# Mutations at the interface of a nanobody designed against anaerobic ribonucleoside-triphosphate reductase-activating protein

Target, the bacterial anaerobic ribonucleoside-triphosphate reductase-activating protein: MLMLSGIEPESIVDGAGIRYVIFTQGCPHNCPGCHNPQTHPFSGGAPADIPAILAELKEDPLLKGVTFSGGEPFCQAVELAELAKQIHRELPRLDITVYSGYTLEQLQQMQTPGVQELLKEADWLIDGKFLLEQRDLTLRFRGSRNQRIIDLRGPEPKIVE

Starting nanobody (VHH): QVQLQESGGGLVQPGGSLRLSCAASGSLDDIYLVGWYRQPPGKQREWVATIYITGSTLYADSVKGRFAISRDNAKNTVYLQMNDLKPEDTAVYYCNALDEYGESWGQGTQVTVSS

Structure prediction before any mutation:
């Protein structure tokens, strides 16, 4: 069961274009100064209403894609991979952006259920923990200089920022 | 990064039971999930079961109804209760843990199911 902290139906700051942002509940990283501290507890949140989410995605022609954010999306990788597959099947015009406090290199070696499946469905990955000492307000979609924007659509990952 | 030590493996007849233990060097409250994996002779390692910090569990289809994963936070230990064991359950069993630093693996414990 996918547990959410919340939804932002139209964001311009969580990836390219207008994004439907799904904030997952639960984050093991405990980053000082995190922008979403309410998502850290693994208790709390609410079950996702998947049919309602899909209906909202279908009704908004302005959306470029869906962003998985919140706590740590890869902590719910099984459920998110299934949702991402359904989005790609039913709404192929939408891309998938995923935020993670784990790096791509860590994620690629994980055998945790769902992780490789979610990576396969992701078009873009924004990886790296938020590091308060490296905060930089000029960065697109990121809070600190260590974080990367990675294009996963091609045959090999490409770090673009 | 957490260190993990498996125990409880051994030789058992088909239909028998074993309980594996995975002892963590630190608090389970700092570990998002603990999983059990197995590597059968001559095959790649495969996922068996996971228990999350919330207490939720997930099982591979091949072991549902026969295996049960559980945790004891006071002992910083995760268990895999294996019932109705079959020859195809023969493998080296590994535990792993996911925390903020990524995945950590134990050294493995051998389970052999044979007449």
């Amino acid at each position: 069961m996918l547990m959410l902290s919340g939804i932002e139906p139209e964001s311009i700051v969580d990836g390219a274009g207008i994004r439907y942002v799904i904030f997952t509940q639960g984050c093991p990283h405990n980053c000082p100064g995190c922008h979403n501290p309410q998502t850290h507890p693994f208790s709390g949140g609410a079950p996702a209403d998947i049919p309602a989410i899909l209906a909202e995605l279908k009704e908004d022609p302005l959306l470029k894609g869906v962003t998985f954010s919140g706590g740590e999306p890869f902590c719910q990788a099984v459920e998110l991979a299934e949702l991402a597959k359904q989005i790609h099947r039913e709404l192929p015009r939408l891309d998938i952006t995923v935020y993670s406090g784990y790096t791509l290199e860590q994620l690629q070696q994980m055998q945790t259920p769902g992780v490789q499946e979610l990576l396969k469905e992701a078009d873009w990955l924004i990886d790296g923990k938020f590091l308060l000492e490296q905060r930089d307000l000029t960065l697109r979609f990121r809070g600190s200089r260590n974080q990367r924007i990675i294009d996963l659509r091609g045959p090999e990952p490409k770090i673009v920022e | 990064q957490v260190q993990l030590q498996e125990s409880g493996g051994g030789l058992v007849q088909p239909g028998g039971s074993l309980r594996l233990s995975c002892a963590a060097s630190g608090s389970l409250d700092d570990i998002y999930l603990v999983g059990w994996y197995r590597q059968p002779p001559g095959k790649q390692r495969e996922w068996v079961a996971t228990i999350y910090i919330t207490g939720s569990t997930l099982y591979a289809d091949s072991v549902k109804g026969r295996f049960a994963i559980s945790r004891d936070n006071a002992k910083n230990t995760v268990y895999l209760q294996m019932n109705d064991l079959k020859p195809e359950d023969t493998a080296v069993y590994y535990c792993n843990a996911l925390d903020e630093y990524g995945e950590s693996w134990g050294q493995g414990t051998q389970v052999t199911v044979s007449s």

The site consisted mostly of target loops, including Phe42, Tyr102, Lys129 and the stretch from Met110 to Pro113, with helical residues such as Cys75 and Gln106 alongside. In the starting model, the nanobody's CDR1 and CDR2 met Phe42, while its CDR3 reached Tyr102, Gln106, Lys129 and Met110 to Thr112. The binder's framework also took part, with Tyr37 and Trp105 against target Gln111 and Trp47 against target Pro113. Residues were numbered sequentially along each chain, without an antibody numbering scheme.

The structures and binding effects described here, however plausible, were computed and not measured. Each step introduced a mutation into the best design so far, called the reference, and was judged against it.

## CDR3 at the target's Met110 loop

The first step, G102N, added a side chain to binder Gly102, which lightly touched target Tyr102, Gln106 and Met110. Predicted binding was far weaker, and the starting design remained the reference. The variant could not be placed reliably on the target. Glycine may have been needed for its small size or for a backbone conformation that other residues adopt less easily.

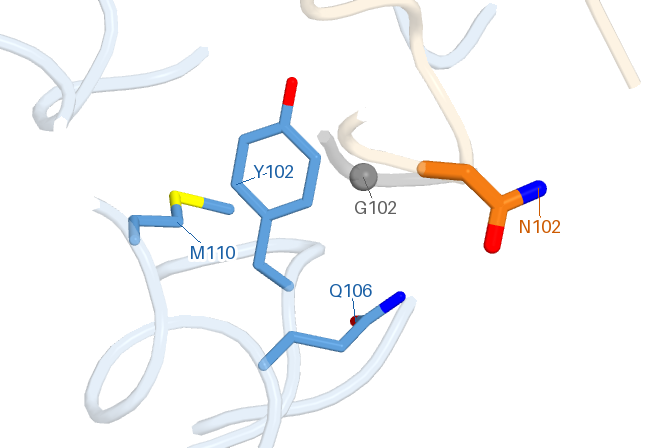
G102N, laid onto the earlier design's pose, with the old side chain in gray, the new one in orange and target Tyr102, Gln106 and Met110 in blue. Only one of the repeated predictions is pictured each time, with dashes for its possible hydrogen bonds; some don't hold up in repeat predictions, and the text doesn't count them.

E103D shortened binder Glu103, which lay against target Met110 and hydrogen-bonded to the backbone of Gln111 and Thr112 and to the Thr112 side chain. The variant ranked far worse and was dropped. No dependable model of the complex emerged. Because aspartate keeps the charge, the result suggested that the carboxylate's reach mattered.

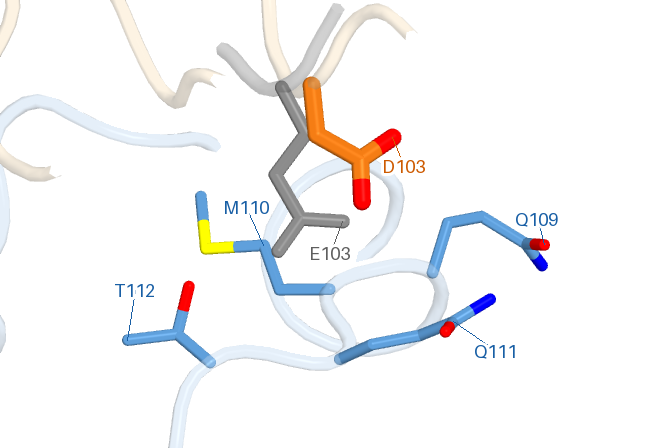
E103D beside target Gln109, Met110, Gln111 and Thr112.

E103M replaced the same hydrogen-bonding glutamate with a long, uncharged side chain. Predicted affinity was far lower, so Glu103 stayed. The binding mode became uncertain, probably because methionine offered length without a good acceptor for the loop's hydrogen bonds.

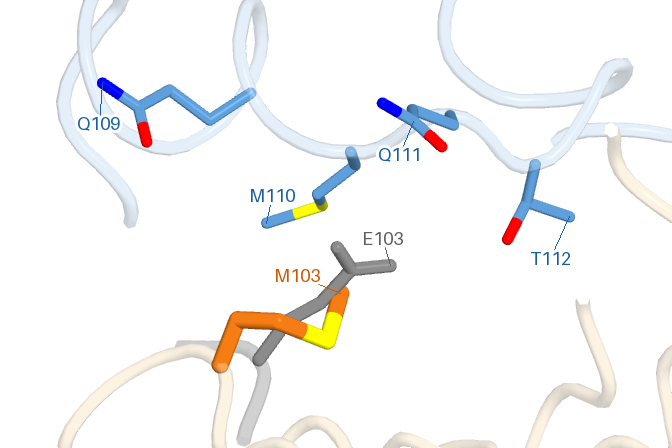
E103M with target residues Gln109 to Thr112.

E103L put a branched hydrocarbon where the glutamate met target Met110 to Thr112. This mutation was predicted to diminish binding greatly and was set aside. The nanobody had no well-defined position. Leucine could in principle pack against methionine, but its side chain cannot form hydrogen bonds, a likely reason for the loss.

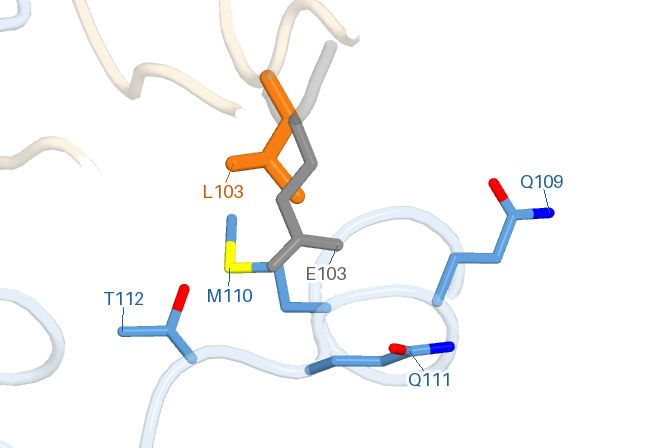
E103L next to target Gln109, Met110, Gln111 and Thr112.

## CDR2 and CDR3 near target Pro113 and Tyr102

In CDR2, T50V exchanged a hydroxyl for a methyl group at binder Thr50, which only grazed target Pro113. The variant was predicted to bind better and became the reference. Val50 packed against Pro113. Valine has nearly the shape of threonine, so the gain plausibly came from presenting a fully nonpolar surface to the proline ring.

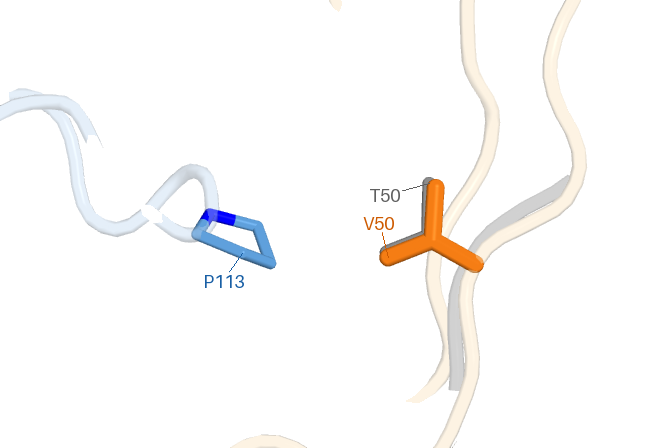
T50V beside target Pro113.

D99A removed the carboxylate of binder Asp99, a CDR3 residue whose backbone hydrogen-bonded to target Tyr102. Predicted binding was much weaker, and the aspartate was retained. No trustworthy placement was found. The contact alone did not explain this, since alanine has the same backbone groups, but the side chain may have helped to shape CDR3.

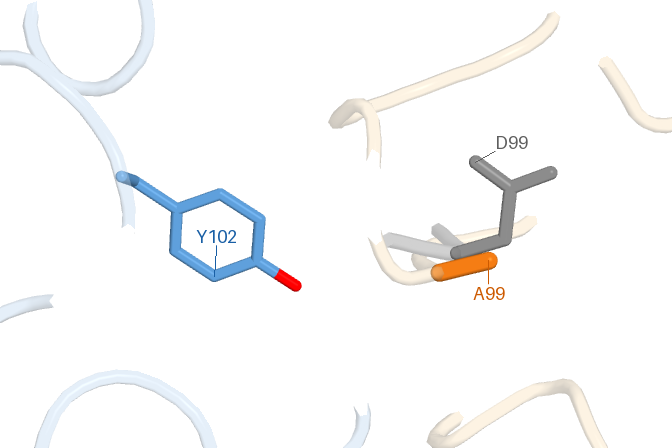
D99A with target Tyr102.

L58M placed an unbranched side chain at binder Leu58, which made marginal contact with target Val78 and Pro113. It ranked worse and was not kept. The complex was too uncertain for new contacts to be assigned, although leucine's compact shape may have suited this edge of the site better.

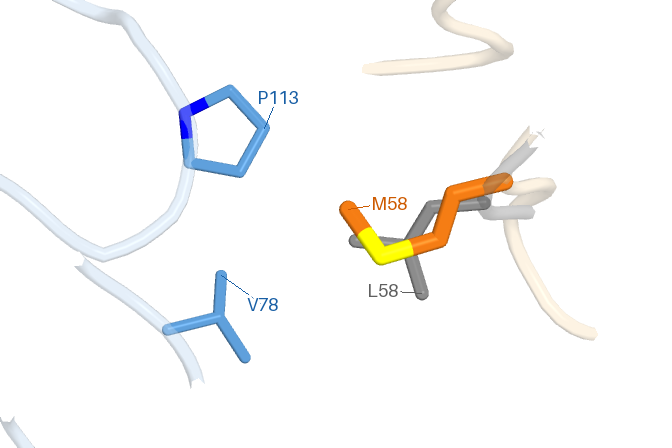
L58M near target Val78 and Pro113.

## Nonpolar contacts across the site

Y32L changed binder Tyr32 in CDR1, which rested on target Phe42 and Cys75. Predicted affinity was lower, and the reference was unchanged. Leu32 packed against both residues and also target Pro28, while binder Leu58 gained contact with target Pro113. These added contacts did not account for the loss.

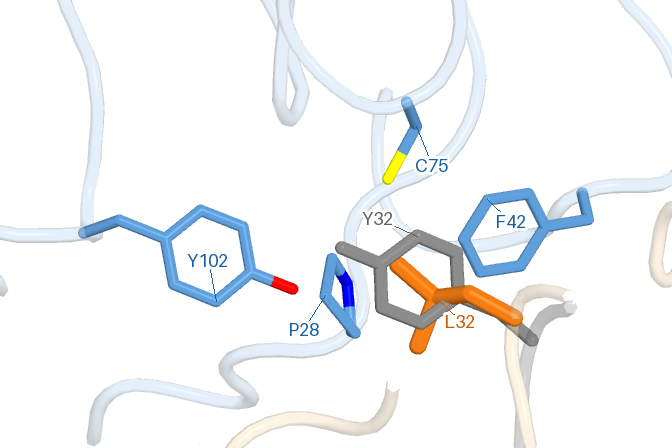
Y32L among target Pro28, Phe42, Cys75 and Tyr102.

L58Y introduced an aromatic ring where binder Leu58 brushed target Val78 and Pro113. The variant was predicted to bind far worse and was discarded. Its orientation on the target was unresolved. Together with the smaller penalty for methionine, this suggested limited room for a longer or bulkier side chain.

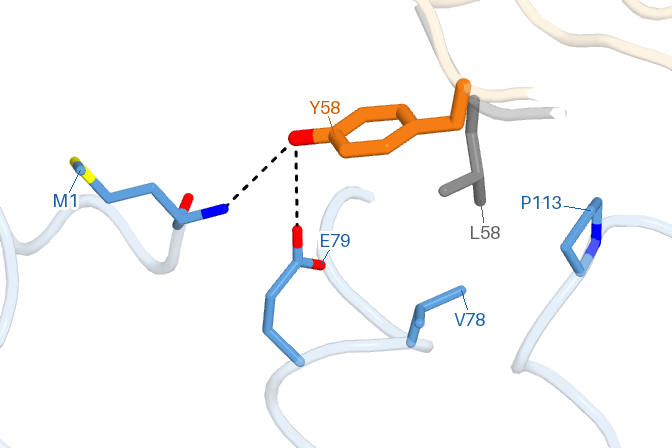
L58Y with target Met1, Val78, Glu79 and Pro113.

In CDR3, L98F enlarged binder Leu98, which packed against target Met110 in the reference. The mutation was predicted to diminish binding sharply, so leucine stayed. The model gave no reliable arrangement of the two proteins. A rigid ring may have been too large for the space beside Met110.

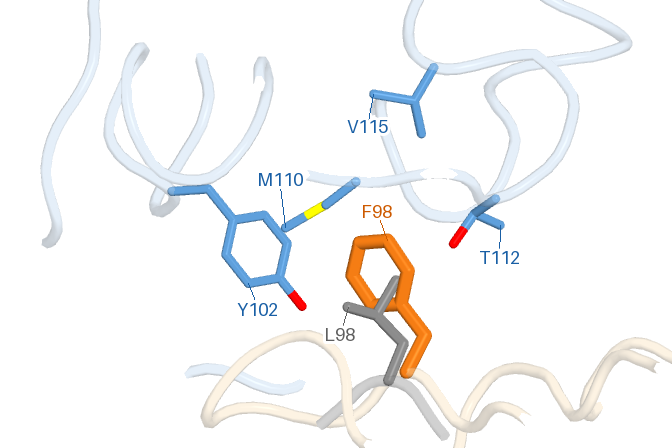
L98F with target Tyr102, Met110, Thr112 and Val115.

L33G removed the side chain of binder Leu33, a CDR1 residue then only just in contact with target Thr112. The design ranked far worse and was not carried forward. It could not be positioned with confidence. So slight a contact hardly explained the effect, and glycine may instead have loosened CDR1 or removed support for neighbouring binder residues.

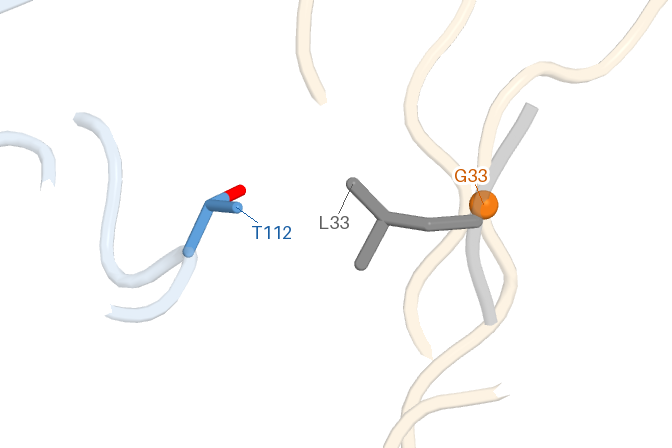
L33G beside target Thr112.

## Target Cys75, its neighbours and the Met110 loop

Y52R put a positive charge at binder Tyr52 in CDR2, which made only glancing contact with target Cys75. Predicted binding was stronger, and T50V/Y52R became the reference. Arg52 formed a salt bridge with target Glu79, and binder Leu58 settled against target Val78. The long, charged side chain probably helped by reaching an acidic partner that tyrosine had left unused.

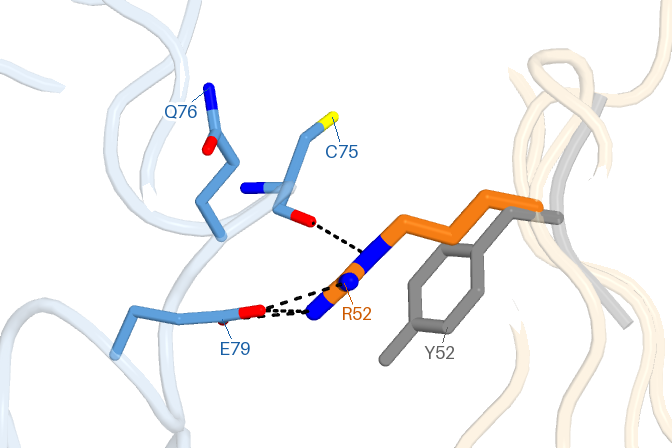
Y52R with target Cys75, Gln76 and Glu79.

E103H placed an imidazole ring at binder Glu103, which still lay on target Met110 and hydrogen-bonded to Gln111 and Thr112. Predicted affinity was lower, and the glutamate was kept. His103 preserved the packing and the bonds to the Gln111 backbone and Thr112 side chain, but lacked the bond to the Thr112 backbone. Histidine thus appeared to replace the carboxylate only in part.

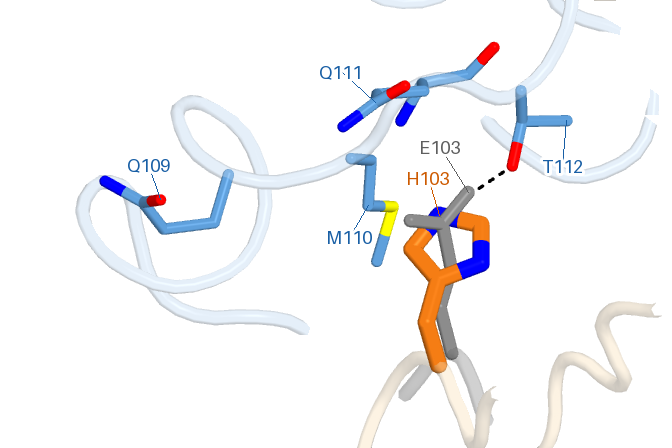
E103H alongside target Gln109, Met110, Gln111 and Thr112.

Y32R brought a long, charged side chain to binder Tyr32, which in this reference contacted target Pro28 and Phe42. It ranked worse, leaving the reference as it was. Arg32 packed against target Pro28, Phe42 and Cys75 and hydrogen-bonded to the backbone of Cys27. The cost of fitting a large charged group against a mostly nonpolar patch may have outweighed that bond.

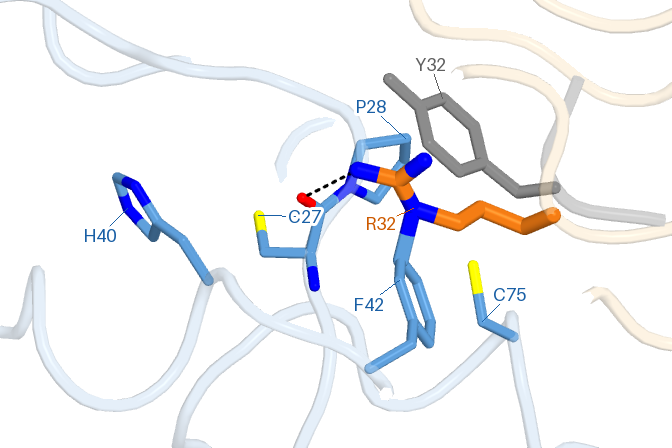
Y32R with target Cys27, Pro28, His40, Phe42 and Cys75.

Y32V substituted a short, beta-branched residue for the same tyrosine on target Pro28 and Phe42. The mutation was predicted to boost binding greatly, and T50V/Y52R/Y32V became the reference. Val32 packed against target Pro28, Phe42 and Cys75. Leucine had touched the same residues with the opposite outcome, albeit in an earlier reference, so the contacts did not explain the difference. Valine's compactness may have let CDR1 sit more comfortably on the patch.

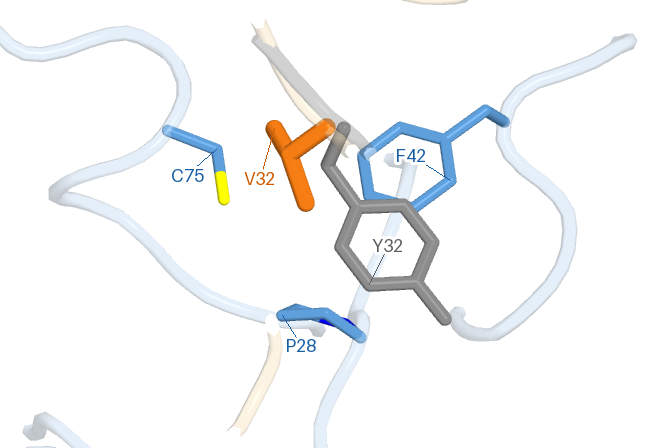
Y32V against target Pro28, Phe42 and Cys75.

R52N shortened and neutralised binder Arg52, the salt-bridge partner of target Glu79. The variant was predicted to bind worse, so arginine was retained. Asn52 made no consistent contact with the target, and binder Leu33 lost its packing against target Thr112. As with tyrosine, the result pointed to a benefit from combining reach with positive charge.

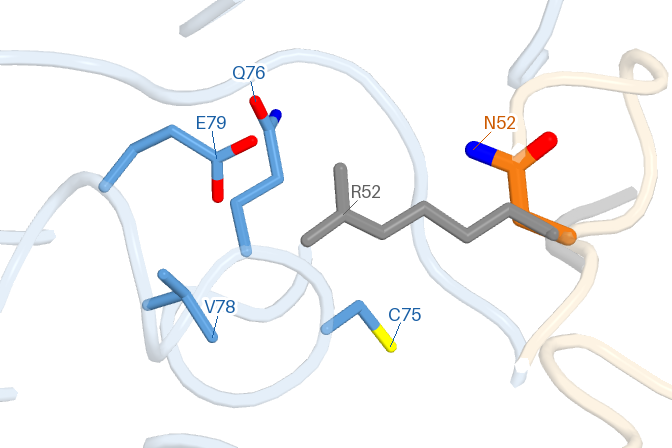
R52N near target Cys75, Gln76, Val78 and Glu79.

E103V set a small nonpolar residue in place of binder Glu103, with its packing on target Met110 and hydrogen bonds to Gln111 and Thr112. Predicted binding was weaker, and the mutation was dropped. Val103 kept only the Met110 contact, consistent with a need for the polar interactions. The penalty was milder than for leucine or methionine, but those had been tested in a different reference.

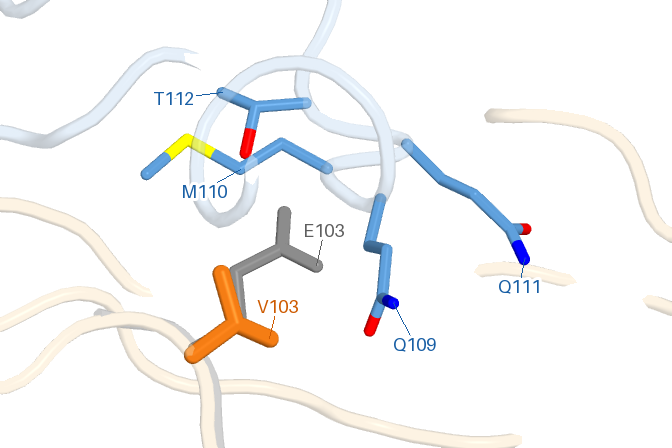
E103V with target residues Gln109 to Thr112.

V32F placed an aromatic ring at binder Val32, which sat against target Pro28, Phe42 and Cys75. Predicted affinity was lower, and valine stayed. Phe32 touched the same target residues, suggesting that size and shape mattered here beyond nonpolar character alone.

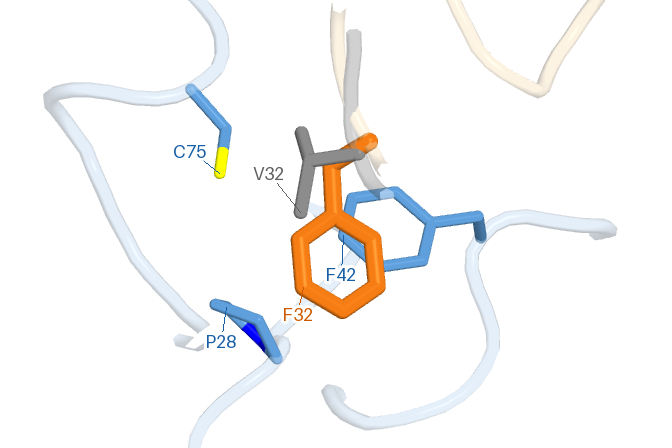
V32F beside target Pro28, Phe42 and Cys75.

## The interface as a whole

The best design carried Y32V/T50V/Y52R. It ranked far better than the starting nanobody, and its interface was modelled with confidence.

Final nanobody: QVQLQESGGGLVQPGGSLRLSCAASGSLDDIVLVGWYRQPPGKQREWVAVIRITGSTLYADSVKGRFAISRDNAKNTVYLQMNDLKPEDTAVYYCNALDEYGESWGQGTQVTVSS

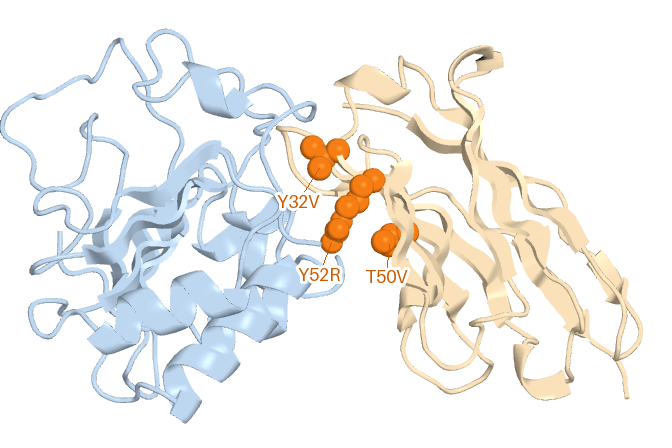
The whole final complex, with the target in pale blue, the binder in pale orange and the side chains that differ from the start as orange spheres.

The predictions favored compact nonpolar residues on the target's nonpolar patches: valine at binder position 32 against Pro28, Phe42 and Cys75, and valine at position 50 against Pro113. At polar sites they favored long, charged side chains, with binder Arg52 reaching target Glu79 and binder Glu103 hydrogen-bonding to target Gln111 and Thr112. They also favored keeping the binder's Leu33, Leu58, Leu98, Asp99 and Gly102.

Other modelled contacts were never tested by mutation. Binder Glu100 formed a salt bridge with target Lys129, binder Ile53 lay on target Phe42, and the backbone of binder Tyr101 bonded to target Gln106. From the framework, Tyr37, Arg45 and Trp105 met target Gln111, and Trp47 covered target Pro113.

The binder changes that the predictions disfavored were larger side chains in place of Val32, Leu58, Leu98 or Gly102, truncation of Leu33 or Asp99, a short neutral residue at position 52, and every replacement tried for Glu103.